Substitutions in a nanobody directed at a response regulatory domain

The surface covered by the nanobody consists of the edge of a β-sheet, a neighboring helix rich in glutamate, and the adjoining loops. It belongs to a response regulatory domain-containing protein from Arcobacteraceae. All structures here are models, and every effect on binding is calculated rather than measured.

The target sequence is: MLDKIKSELKKLDILIVEDGKDIINIMDRTFKMVVNNIALANDGVEALEHYKNKKPDLILTDLRMPHMDGVEFVKKLREEDLNTPIIVITAYEEDLEEEDRKLVNAIFSKPINFIALINKIDELI

The starting nanobody is: DVQLVESGGGLVQPGGSLRLSCAASGDISSFNAMGWYRQAPGKQRELVATIYRLGLTYYADSVKGRFTISRDNAKNTVYLQMNSLRPEDTAVYYCNARKTDWGGPLTDYWGQGTLVTVSS

Modelled complex:
């Protein structure tokens, strides 16, 4: 099962949006061994720039970030793209209003359970 | 590698103005974001202003309406115009540039800092 999931993940170009330097570096190191390519952003403005440069296969985003936060980022993205899977990873699930939850495909709490996250990713791709 | 050199700091009276410059050794249009941070003695470094590649700007609440960030891509320089200066603006001001691309790391570049002192 995990070896099959690793084969599917190796085809993915993922965008990781997280303002915490330690957390984003851990995510980068973890997924770098498993996926095809990664772009990293510290806020929603950087995330949108990466998206416009190259459309990712999957987006992993926090909600609380400086400048453009994750809620605003998701709303702006969904103005142009209804299909790219978005997984929210946050310690503050309450920041995502009920109406906005339908814009994302999954919500995970911090601290990150990478096995559960990988299984969800496999389900969504 | 990228070098950032700040200039324009100095001593100024409350209510005065200064313009900080940050000259980059490389093409600044390649950075995702550039900005200014400041650190007062005994305090944590704090964000002051950011300018993104596409022209969006952000300001800390403490400086909104008084400070303006801008850039000149031809001169590879980012500016911070500081008006209506207050004693609490006294700090070392650092230029920052952030670069990330697909497949690459998220890299921060920092200048050496320039001192701004606001005192009567």
């Amino acid at each position: 099962m995990l070896d099959k999931i690793k084969s599917e993940l190796k085809k993915l170009d993922i965008l990781i949006v997280e303002d915490g330097k330690d957390i984003i570096n851990i995510m980068d190191r973890t997924f770098k061994m498993v996926v095809n390519n990664i772009a990293l952003a510290n806020d929603g403005v950087e995330a949108l720039e990466h998206y416009k440069n190259k459309k990712p296969d999957l987006i992993l985003t926090d909600l609380r970030m400086p400048h453009m936060d994750g809620v605003e980022f998701v709303k702006k993205l969904r103005e142009e793209d209804l299909n790219t899977p978005i997984i929210v990873i946050t310690a503050y699930e309450e920041d995502l209003e009920e109406e906005d939850r339908k814009l994302v495909n999954a919500i995970f709490s911090k601290p990150i359970n990478f096995i559960a996250l990988i299984n969800k990713i496999d389900e969504l791709i | 590698d990228v070098q950032l050199v700040e200039s324009g700091g100095g001593l100024v009276q409350p209510g005065g103005s200064l313009r900080l410059s940050c000259a980059a050794s490389g093409d600044i249009s390649s950075f995702n974001a550039m900005g200014w941070y400041r650190q007062a003695p005994g305090k944590q470094r704090e964000l002051v202003a950011t300018i993104y590649r596409l022209g969006l700007t952000y300001y800390a609440d403490s400086v909104k309406g008084r400070f303006t960030i801008s850039r000149d891509n031809a001169k590879n320089t980012v500016y911070l115009q500081m008006n209506s200066l207050r004693p609490e603006d006294t700090a070392v001001y650092y230029c920052n540039a952030r670069k990330t691309d697909w497949g690459g790391p998220l890299t921060d570049y920092w200048g050496q800092g320039t001192l701004v002192t606001v005192s009567s």

Residues are numbered sequentially along each chain, not by an antibody scheme. Initially, the binder's CDR2 lies against the helix around target Val45 and Glu49 and the loop bearing His67, while CDR3 extends along the strand from target Asn37 to Leu40. Each variant is built from, and compared with, the best design so far, called the incumbent. Substitutions always refer to the binder.

The first variant combines R53H in CDR2 with R98H in CDR3. Arg53 only grazes target Glu49, whereas Arg98 forms salt bridges with target Asp43 and Glu46 and sits near the like charge of Lys21. The pair is predicted to be neutral, and the incumbent stays. His53 remains peripheral, and His98 hydrogen-bonds to target Asn42 and Glu46. These bonds, and relief from repulsion, may offset the lost salt bridges.

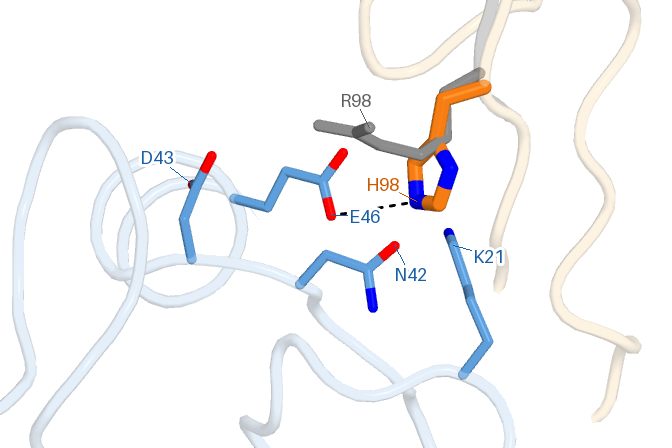
R98H beside target Lys21, Asn42, Asp43 and Glu46, with the old side chain in gray, the new one in orange and target residues in blue. Here and below, any dashes link polar atoms that lie close in one sampled model; the text counts only contacts that most of the models share.

N32K and W102F are tried next. Asn32 in CDR1 has only glancing contact with the target helix, while Trp102 in CDR3 packs among target Asp13, Ile14, Asn37, Ile38, Ala39, Lys54 and Pro56. This variant is expected to be a much weaker binder and has no reliable modelled pose. A smaller ring might underfill the tryptophan's site, but the lysine could also be responsible.

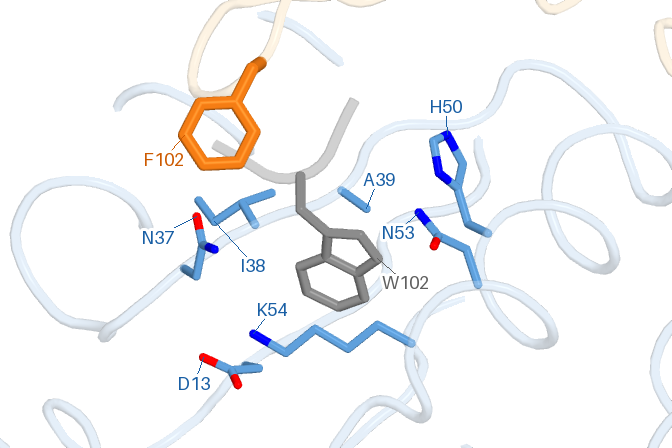
W102F laid onto the earlier pose, near target Asn37, Ile38, Ala39 and Lys54.

T50I alters a CDR2 residue resting on target His67, and the accompanying L106I alters a CDR3 residue resting on target Leu40 and Asn42. The variant is predicted to bind more tightly and becomes the incumbent. Ile50 keeps the His67 contact, and Ile106 adds target Ala41. Hydrogen bonds also appear from the binder's Arg53 backbone to target Glu49 and from its Thr100 to target His50. Branched nonpolar side chains may seat both loops better, though neither substitution can be credited alone.

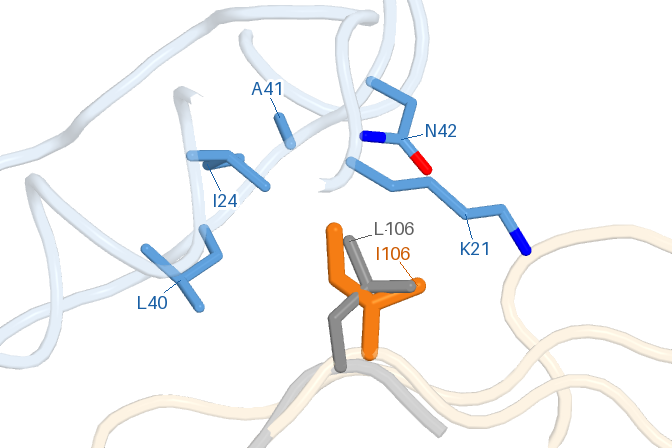
L106I beside target Leu40, Ala41 and Asn42.

T100S removes a methyl group from a CDR3 residue that hydrogen-bonds to the backbone of target Leu40 and both bonds to and packs against His50. The change is predicted to be beneficial and is carried forward. Ser100 keeps both hydrogen bonds without the packing, which suggests that the hydroxyl is the useful part and fits more easily without the methyl.

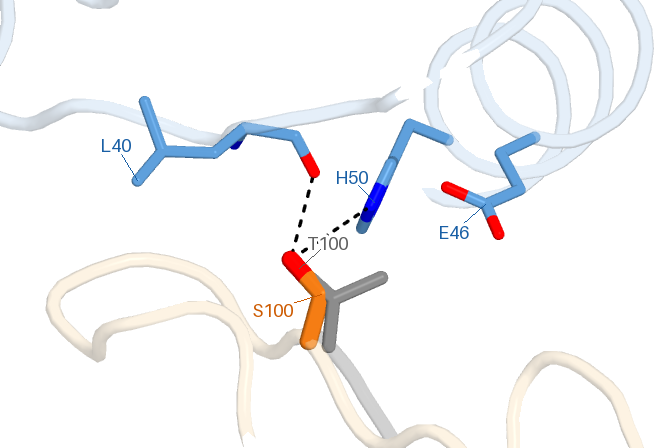
T100S among target Leu40, Glu46 and His50.

Y52F and Y58I change the CDR2 tyrosines. Tyr52 hydrogen-bonds to target Asp43 and His67 and packs on Asp43, Val45 and Glu46, and Tyr58 lies against Val45 and His67. Together they give a design predicted to bind far more weakly, with no dependable placement on the target. Phenylalanine lacks the bonding hydroxyl and isoleucine lacks the flat ring, and either loss could matter.

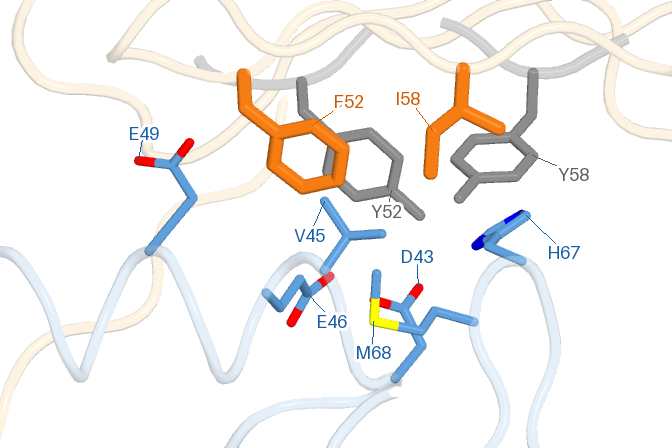
Y52F and Y58I near target Asp43, Val45 and His67.

The next variant pairs W102Y, at the site between target Ile14, Ala39 and Lys54, with I106F, where isoleucine touches target Leu40 and Ala41. A much weaker binder is expected, and its pose is uncertain. Tyrosine may cover too little of the first site, or phenylalanine may crowd the second.

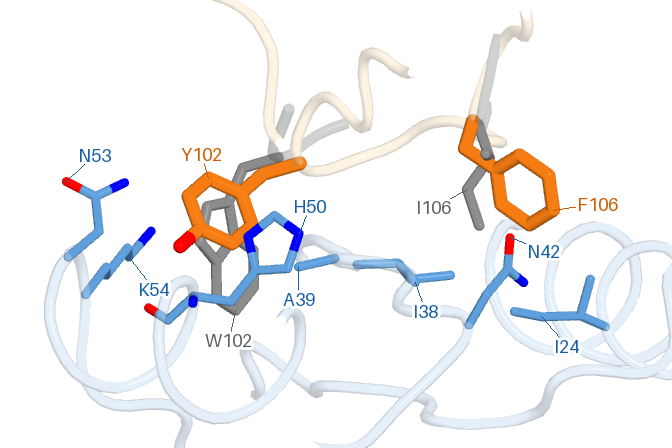
W102Y and I106F laid onto the earlier pose, near target Ile24, Ala39, Asn42 and Lys54.

L54I replaces a CDR2 leucine that packs on target Glu49 and hydrogen-bonds to it through the backbone. The substitution is predicted to be neutral and is not retained. Ile54 packs on Glu49 and Val45 but lacks the backbone bond, so the gain and loss may roughly cancel.

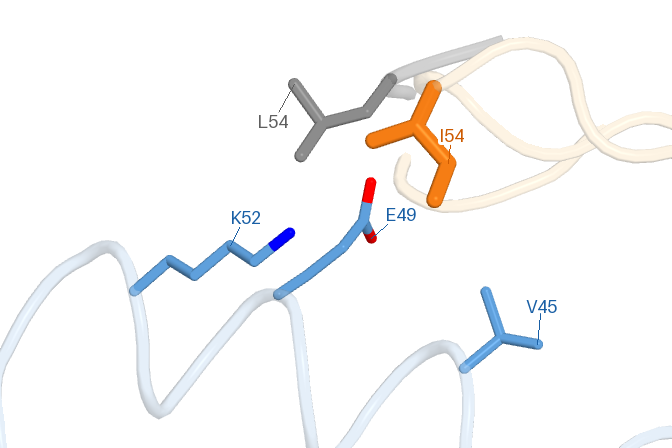
L54I beside target Val45, Glu49 and Lys52.

W102M puts a flexible chain in place of the indole that spans the target from Asp13 to Pro56. The variant is predicted to bind much more weakly. The pose shifts, and Met102 lies against target Ile24, Ile38 and Leu40. CDR2 gains backbone bonds to target Glu49, but binder Ser100 loses both hydrogen bonds and Arg98 loses its salt bridge to target Glu46. The tryptophan probably helps hold all of CDR3 in register.

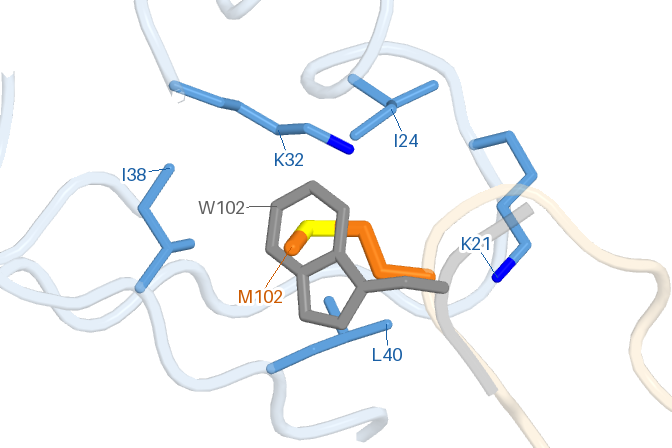
W102M near target Ile24, Ile38 and Leu40, with the old binder laid onto the new pose.

W102H keeps a nitrogen-containing ring where tryptophan meets target Asn37, Ile38 and Ala39. It is predicted to be strongly deleterious, and the model yields no trustworthy complex. Imidazole is smaller and more polar than indole and presumably cannot supply the same packing.

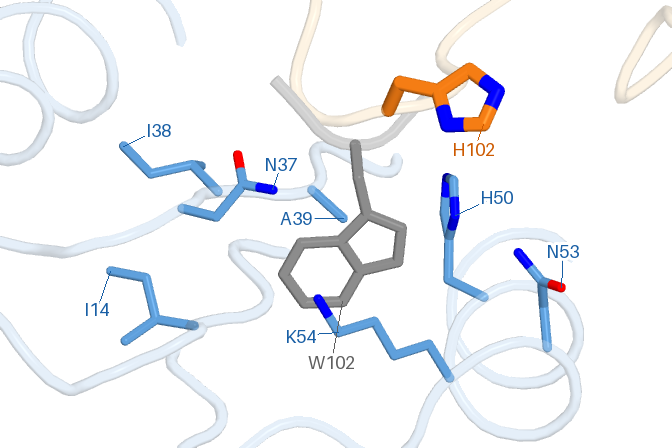
W102H laid onto the earlier pose, near target Ile14, Asn37, Ala39 and Lys54.

W102F now appears alone, exchanging the fused rings that reach target Ile14 and Pro56 for a single nonpolar ring. This design is expected to be a far weaker binder and has no well-defined pose. The substitution is thus damaging without N32K. Since methionine and histidine also fare badly, the site appears to need the size and shape of indole, beyond mere aromatic or hydrophobic character.

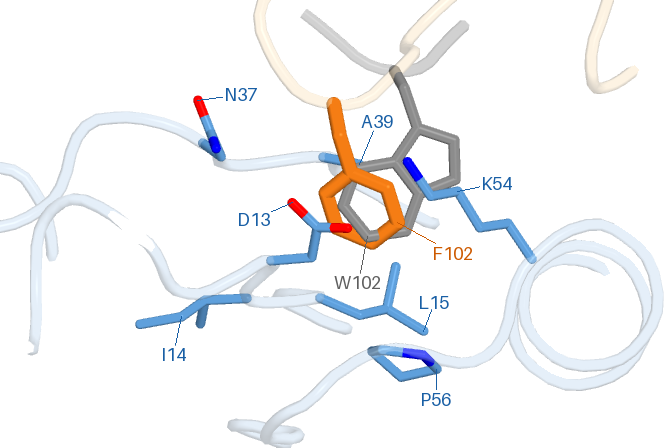
W102F near target Ile14, Leu15, Ala39 and Pro56.

L54T and L56S make small polar residues of the CDR2 leucines that lie on target Glu49 and Val45, respectively. The resulting nanobody is predicted to bind much more weakly. Thr54 scarcely reaches Glu49, and Ser56 makes no persistent contact. A new salt bridge from binder Arg53 to target Glu49 does not compensate. Given the tolerance of Ile54, the likely cause is lost nonpolar cover over the helix, at either position or both.

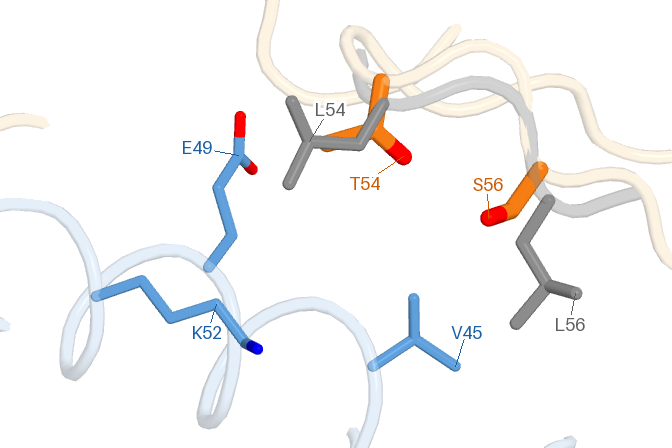
L54T and L56S beside target Val45, Glu49 and Lys52.

Y52L and Y58S return to the tyrosines that contact target Asp43, Val45 and His67. The combination is predicted to be severely deleterious and leaves the binding mode unresolved. Both rings are removed, along with the hydrogen bonds of Tyr52, so this patch plausibly loses both packing and polar complementarity.

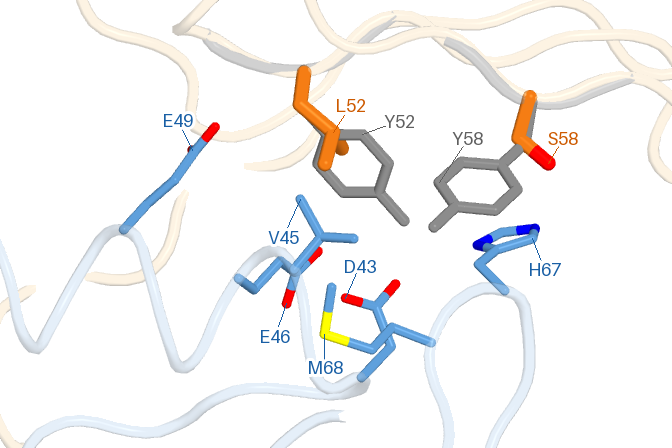
Y52L and Y58S laid onto the earlier pose, near target Asp43, Val45 and His67.

S100D places a carboxylate where serine bonds to target His50 and the Leu40 backbone. The variant is predicted to bind far more weakly, and no credible pose emerges. Aspartate is larger than serine, cannot ordinarily donate a hydrogen bond, and would bring negative charge close to target Glu46. Any of these could disfavor it in a site that seems to prefer a small hydroxyl.

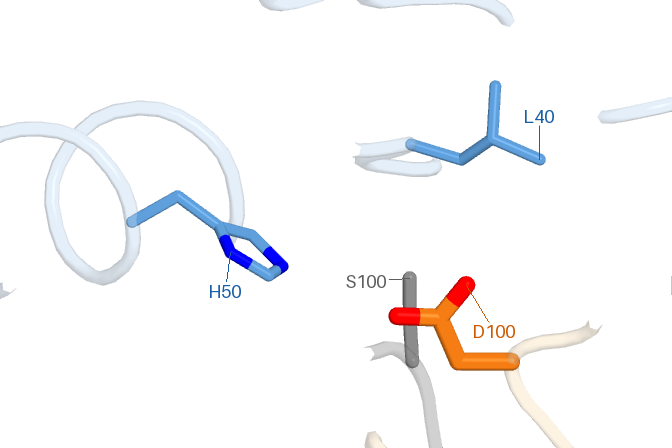
S100D beside target Leu40 and His50.

Y58K is combined with I106F, altering the ring on target Val45 and His67 and the branched chain on Leu40 and Ala41. Again the expectation is a much weaker binder whose position is uncertain. Lysine may be a poor replacement for a packing ring, or phenylalanine may be too bulky. Each variant containing I106F carries another suspect substitution, so its own effect remains unknown.

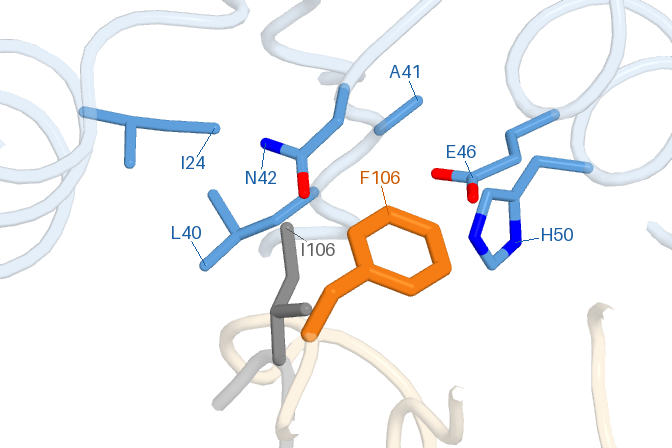
I106F laid onto the earlier pose, near target Leu40, Ala41 and Asn42.

A33S in CDR1 and G104I in CDR3 change residues that only brush target Glu46 and Leu40, respectively. This variant is predicted to bind more tightly and replaces the incumbent. Neither new residue contacts the target consistently. Elsewhere, binder Asn32 gains a hydrogen bond to target Glu49 and Leu54 gains packing on target Leu48 and Lys52, while Tyr52 loses its packing on Glu46. The contacts at the substituted positions do not explain the gain, which may arise indirectly from loop conformation.

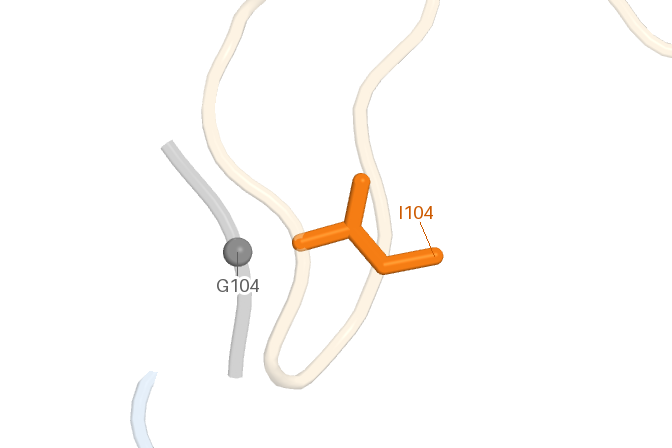
G104I, with no target residue close enough to be drawn.

This variant is the best overall. It carries A33S, T50I, T100S, G104I and L106I, has a confidently modelled interface, and is predicted to bind much more tightly than the starting nanobody.

Its sequence is: DVQLVESGGGLVQPGGSLRLSCAASGDISSFNSMGWYRQAPGKQRELVAIIYRLGLTYYADSVKGRFTISRDNAKNTVYLQMNSLRPEDTAVYYCNARKSDWGIPITDYWGQGTLVTVSS

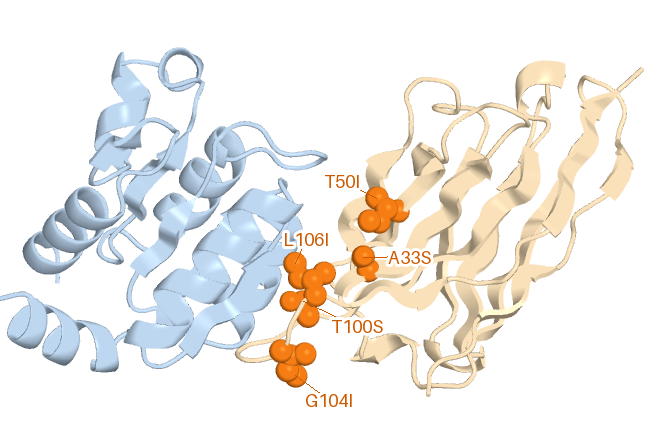
The final complex, with the target in pale blue, the binder in pale orange and the side chains that differ from the start as orange spheres.

For this target, the predictions favor a tryptophan at binder position 102, packed among target Ile14, Leu15, Ala39, Lys54 and Pro56, with the adjacent backbone bonded to Asn37 and Ile38. They favor a small hydroxyl at position 100, linking target His50 and the Leu40 backbone. On the evidence of paired substitutions, they also favor tyrosines at 52 and 58 around target Asp43, Val45 and His67, aliphatic bulk at 54 and 56 over the helix, and isoleucines at 50 and 106. Position 98 appears to accept either arginine or histidine as a partner for target Glu46. The changes to avoid are a smaller side chain at 102, a carboxylate at 100, replacement of both CDR2 tyrosines, and small polar residues at 54 and 56 together.